# Tuning a minibinder against a DUF4351 protein

The target is a DUF4351 domain-containing protein from Cyanophyceae.

Target sequence: MNYLFDASFREDIMKESVIYQDILQQGRQQESLLLVTRLIKKRFGEVEPILIDRVSVLSVEELEALIEALFDMLDVADLVTWLQDQ

Starting binder sequence: NIIKKIKKKMVKKILKLMRQAKFQYYYKKKLAELKEKKGFKEIAKTLREKAEPFGDHHQFLLDMLLDLFN

Modelled complex:
Amino acid sequence: MNYLFDASFREDIMKESVIYQDILQQGRQQESLLLVTRLIKKRFGEVEPILIDRVSVLSVEELEALIEALFDMLDVADLVTWLQDQ
Amino acid sequence: NIIKKIKKKMVKKILKLMRQAKFQYYYKKKLAELKEKKGFKEIAKTLREKAEPFGDHHQFLLDMLLDLFN
């Protein structure tokens, strides 16, 4: 009886921990990616899908650095160069 | 150039605050979902109500951030 209750209790803790980690991981990256994509479209218009795919694999830290770098970019070639340097 | 440096510093602060607000919003919403599934409907309702101001704050911060790029 205690063995079965212990396993059920541990499973509940693991589910809450997984939900917490999922919120941290997906919420931060997805939000940053949506924002960067919106800013790229606003500044450069429609860009080649391959560039969006390359942006999609960036870490949260790299996406936030890209948001800052956008202030210095004049055209899409600056975006390509920045991505190559990462 | 100095104006761009100030704006970049503001972007860093706004992104941190947006991240914090979004986390509180989703965490409270997910916890409410779990509580409702276990039958704690009043706790779930309270958690959802407490989440909404964080969603509003995130939207306010997003609007501020977008204004920096205008």
């Amino acid at each position: 009886m205690n063995y079965l209750f212990d396993a059920s209790f541990r499973e509940d803790i693991m589910k809450e921990s997984v939900i917490y980690q999922d919120i941290l991981q997906q919420g931060r990256q997805q939000e940053s990616l949506l924002l960067v994509t919106r800013l790229i479209k606003k500044r450069f218009g429609e860009v080649e899908p391959i560039l969006i795919d390359r942006v999609s694999v960036l870490s949260v830290e790299e996406l936030e650095a890209l948001i800052e770098a956008l202030f210095d970019m004049l055209d899409v070639a600056d975006l390509v160069t920045w991505l190559q340097d990462q | 150039n100095i104006i761009k440096k100030i704006k970049k510093k503001m972007v860093k602060k706004i992104l941190k605050l947006m991240r914090q607000a979004k986390f509180q919003y989703y965490y409270k919403k997910k916890l409410a979902e779990l509580k409702e599934k276990k039958g704690f409907k009043e706790i779930a309702k309270t958690l959802r109500e407490k989440a909404e101001p964080f969603g509003d704050h995130h939207q306010f911060l997003l609007d501020m951030l977008l204004d920096l790029f205008n």

All structures and binding outcomes here are a computer model's predictions, not measurements.

## Design 1

What happens when F23->W enlarges an aromatic ring on the binder's first helix?

Prediction: The modelled interface holds steady, so the start remains the working design. Tryptophan still rests against target Y20 and L24 but trades I23 for E11. This patch seems to accept a larger ring without rewarding it.

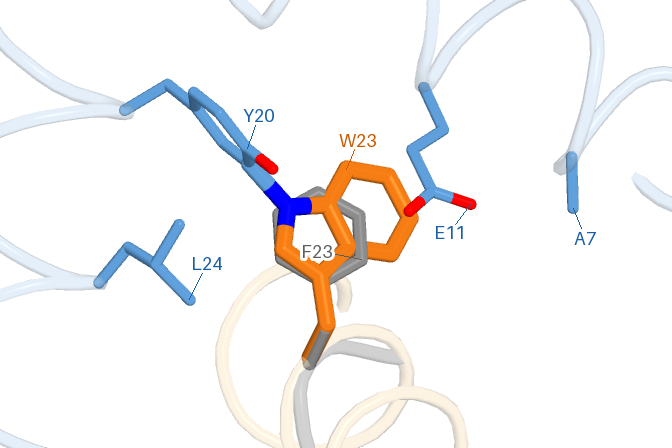
F23->W, with the old binder overlaid on the new pose, shows the old side chain in gray, the new in orange, and target E11, Y20 and L24 in blue. Only one of the repeated predictions is pictured each time, with dashes for its possible hydrogen bonds; a bond that most other predictions lack is treated as absent in the text.

## Design 2

How does the binder respond to K30->I, farther along that helix?

Prediction: The modelled interface deteriorates sharply. Lysine lies against target I19, whereas the isoleucine variant cannot be placed reliably on the target. Lysine's reach or charge may matter, but there are no new contacts to judge from.

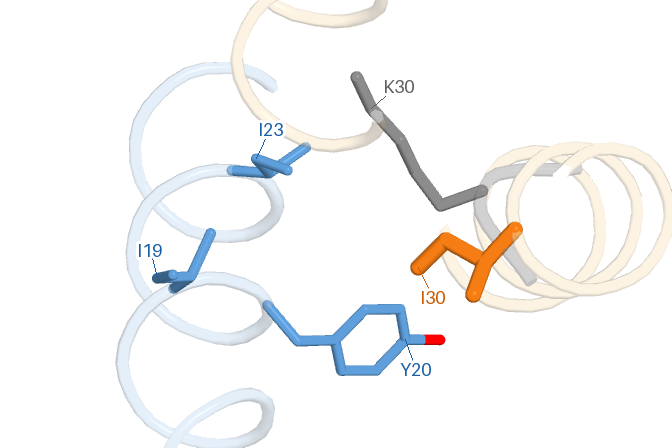
K30->I is shown with target I19, Y20 and I23.

## Design 3

What comes of changing both binder helices with R19->P/L65->D?

Prediction: The modelled interface deteriorates severely, leaving no dependable bound arrangement. Binder R19 normally forms a salt bridge with target E64, and binder L65 meets target L35. Proline could disrupt the helix, and aspartate could put a charge against a nonpolar surface; either or both may be responsible.

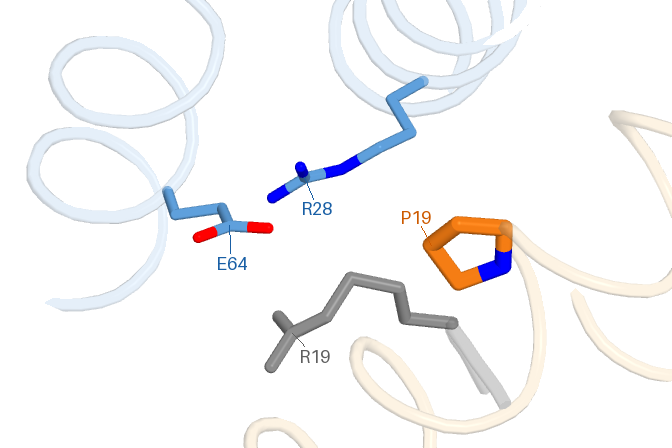
R19->P appears with target R28 and E64.

## Design 4

Does side-chain branching matter in L34->I, on the binder's first helix?

Prediction: The modelled interface is essentially unchanged, and leucine stays. Leucine touches target I19, while isoleucine finds no lasting partner, suggesting that this contact contributes little.

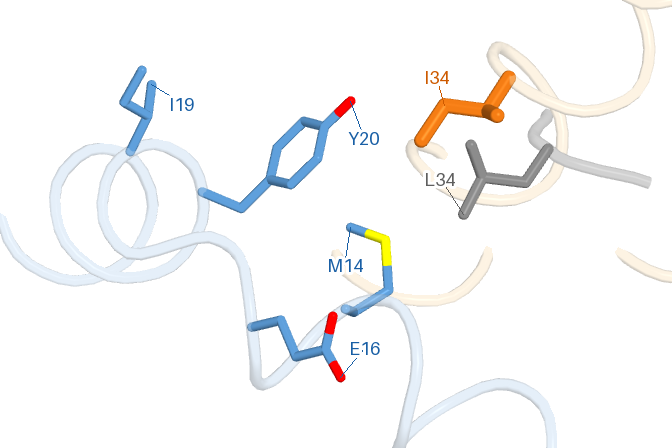
L34->I is drawn with target M14, E16, I19 and Y20.

## Design 5

What if K12->M removes a charge from the binder's first helix?

Prediction: The modelled interface improves, and M12 enters the working design. Lysine leans on target E68 without a salt bridge; methionine spans E64 and E68, plausibly suiting the nonpolar stems of these glutamates. Binder R19 also gains contact with target E31 and a hydrogen bond to S32, though binder L15 and K22 lose some packing.

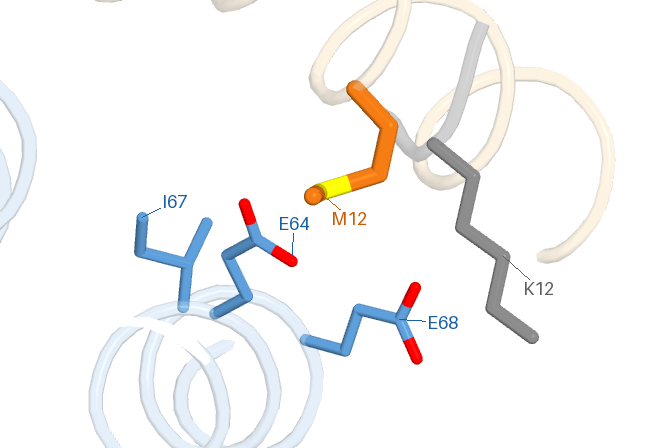
K12->M is shown beside target E64, I67 and E68.

## Design 6

What does an added hydroxyl do in F23->Y?

Prediction: The modelled interface deteriorates, so phenylalanine stays. Tyrosine retains target Y20 and L24 but loses I23, and binder Y27 and L31 lose contacts too. Tryptophan gives up I23 without penalty in design 1, so that loss alone is a poor explanation. Perhaps the hydroxyl is unwelcome on this largely nonpolar patch.

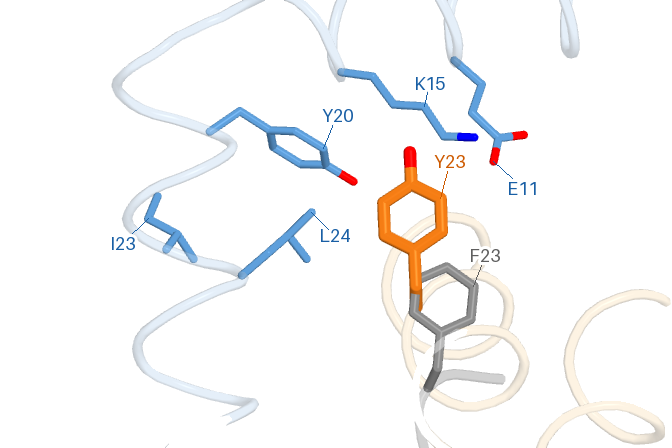
F23->Y appears with target Y20, I23 and L24.

## Design 7

How does K4->H play out near the start of the binder's first helix?

Prediction: Here the modelled interface deteriorates, and lysine is retained. Both side chains touch target F71, but the salt bridge to target D72 becomes a hydrogen bond. Shorter and usually neutral, histidine is probably a poorer partner for that acid.

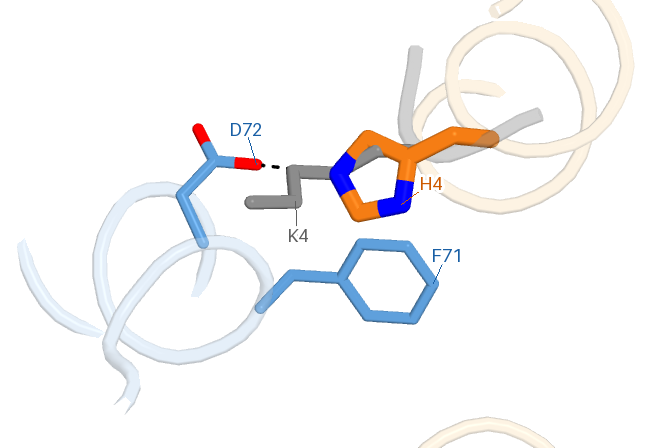
K4->H is drawn with target F71 and D72.

## Design 8

What follows from the nonpolar exchanges M12->L/L31->I on the first helix?

Prediction: The modelled interface stays about level, and neither substitution is adopted. Binder L12 covers target E64 and E68 as methionine does, while binder I31 preserves contact with target E16. Both positions appear to tolerate a similar hydrophobic side chain.

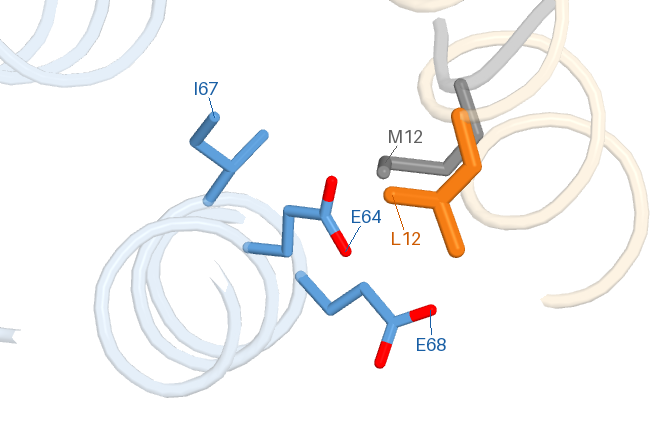
M12->L is shown with target E64, I67 and E68.

## Design 9

How does the first helix take the conservative pair V11->I/R19->K?

Prediction: The modelled interface deteriorates, and the pair is dropped. Binder I11 still meets target F71. Binder K19 keeps the salt bridge to target E64 but lacks arginine's packing against R28 and E31 and its hydrogen bond to S32. Arginine's broad tip may be what is missing, although the substitutions are not tested separately.

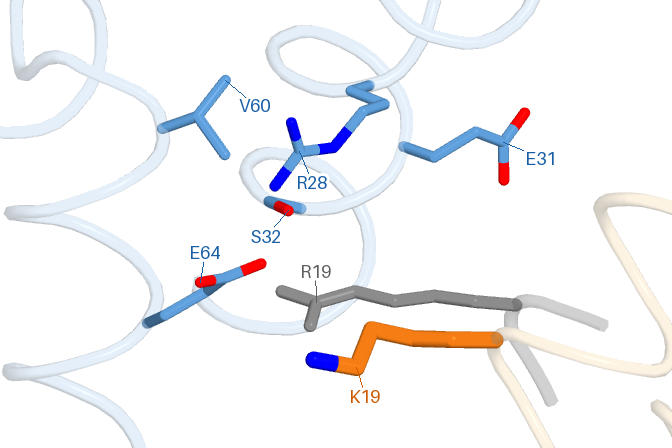
R19->K appears among target R28, E31, S32 and E64.

## Design 10

What happens when L15->F adds a ring to the first helix?

Prediction: The modelled interface improves, and F15 joins the working design. Leucine only grazes the target here, whereas phenylalanine settles against its E31, S32, L35 and I67, probably filling spare room. Binder M12 also reaches target I67, although some contacts elsewhere lapse.

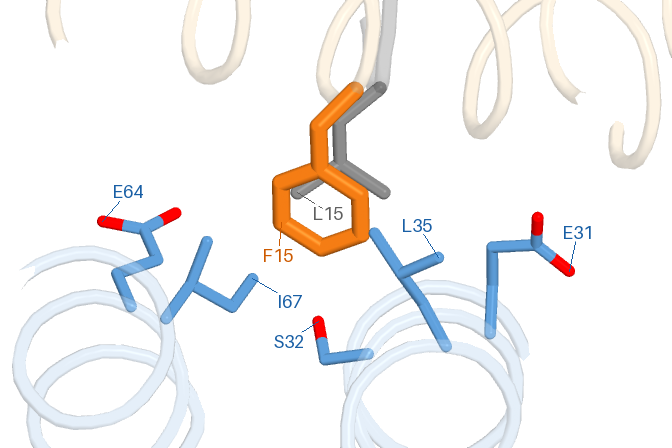
L15->F is drawn with target E31, S32, L35 and I67.

## Design 11

What is the effect of L65->A on the binder's second helix?

Prediction: With alanine the modelled interface improves, so it is carried forward. Leucine's contact with target L35 nearly vanishes, yet binder F15, L62 and F69 gain contacts with target E64, R38 and K42, respectively. A smaller side chain may let its neighbours sit more snugly.

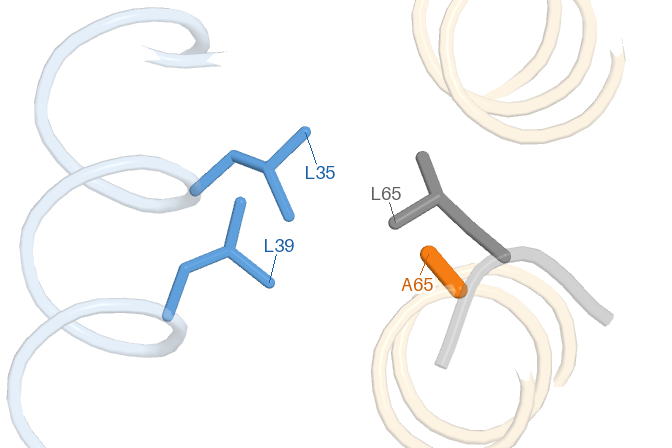
L65->A is shown with target L35 and L39.

## Design 12

Does exchanging a charge for an amide matter in K22->N, on the first helix?

Prediction: The modelled interface shows little change, and lysine remains. Asparagine maintains contact with target E31 and adds a hydrogen bond to it. The new bond may merely offset the lost attraction between opposite charges.

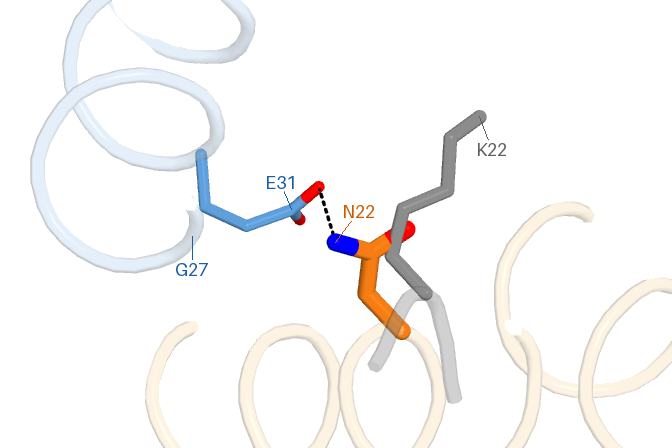
K22->N appears beside target G27 and E31.

## Design 13

What if K4->G/K22->L replaces a pair of first-helix lysines?

Prediction: The modelled interface deteriorates greatly, so both lysines stay. Binder L22 still touches target E31, but glycine gives up target F71 and the D72 salt bridge, and may loosen the helix. That fits design 7, though a cost from L22 cannot be excluded.

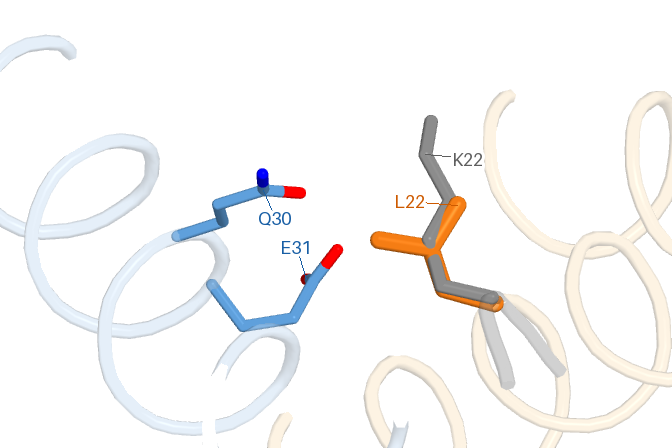
K22->L is drawn with target Q30 and E31.

## Design 14

How does the second helix respond when L62->I moves a branch nearer the backbone?

Prediction: The modelled interface deteriorates steeply, and leucine is kept. Leucine lies along target R38, whereas isoleucine only brushes target L34 and R38. Shape seems important here, although the contacts do not fully explain so large an effect.

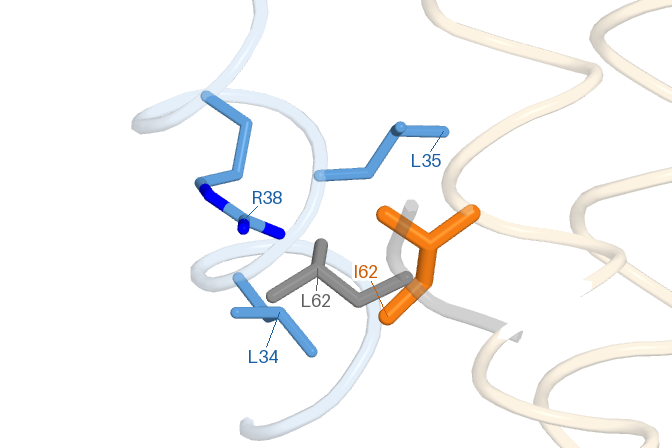
L62->I is shown with target L34, L35 and R38.

## Design 15

What results when F15->L/Y26->S takes two rings off the first helix?

Prediction: The modelled interface improves, and both substitutions pass into the working design. Binder L15 holds target E31 and L35 while releasing S32, E64 and I67; serine, like tyrosine, touches target I23. Binder K7, K8 and M12 gain contacts with target F71, E68 and E64, respectively.

Because this reverses design 10, it is tempting to credit serine. However, A65 has arrived since then, and neither substitution is isolated in this setting.

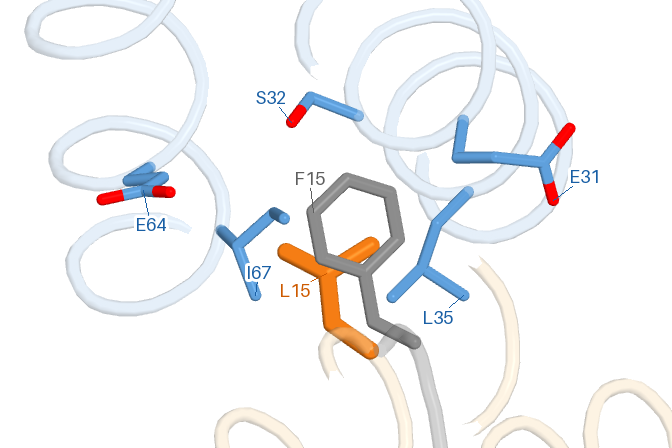
F15->L appears with target E31, S32, L35, E64 and I67.

## Design 16

What does trimming a polar first-helix side chain with Q24->A do?

Prediction: The modelled interface is much the same, so glutamine stays. Neither residue makes sustained contact with the target. Binder K35 loses its salt bridge to target E16 at no evident cost.

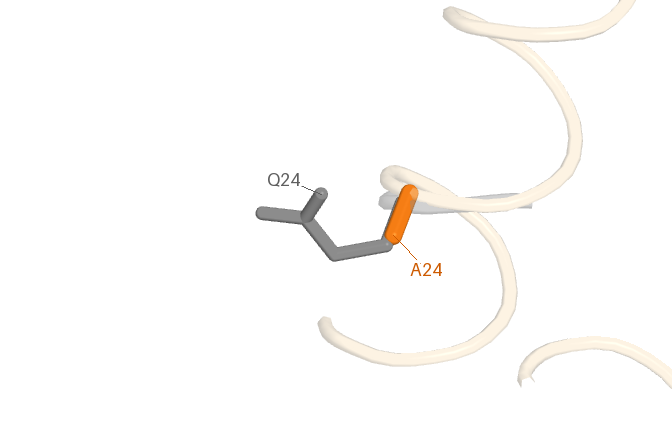
Q24->A is shown with no target residue near enough to draw.

## What the predictions favor

Design 15 is the best overall, with a confidently modelled interface that improves greatly on the start. Its net substitutions are K12->M/Y26->S/L65->A.

Final binder sequence: NIIKKIKKKMVMKILKLMRQAKFQYSYKKKLAELKEKKGFKEIAKTLREKAEPFGDHHQFLLDMALDLFN

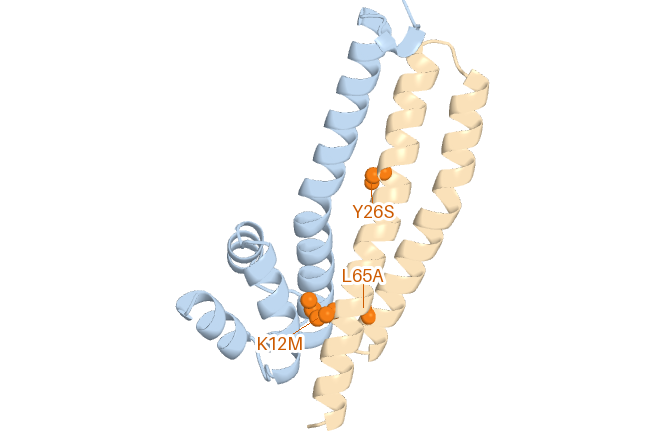
The final complex shows the target in pale blue, the binder in pale orange, and side chains that differ from the start as orange spheres.

The predictions favor a long first helix that combines packing with well-placed charges. Binder K4 and K8 pair with target D72 and, with binder K7 and V11, surround target F71. Binder position 12 suits methionine or probably leucine, and arginine at 19 links target R28, E31, S32 and E64. Binder position 23 suits phenylalanine or tryptophan against target Y20 and L24, while binder K30 is favored beside target I19.

On the second helix, the predictions favor leucine at 62 against target R38 and a small alanine at 65, with F69 in the following loop resting against target L39, L70 and F71. The preferred hydrophobic size at binder position 15 may depend on its surroundings, and the best design pairs L15 with S26.

The predictions argue against histidine at binder position 4, tyrosine at 23, and isoleucine at 30 or 62. They also disfavor R19->P/L65->D, V11->I/R19->K and K4->G/K22->L, each judged only as a pair.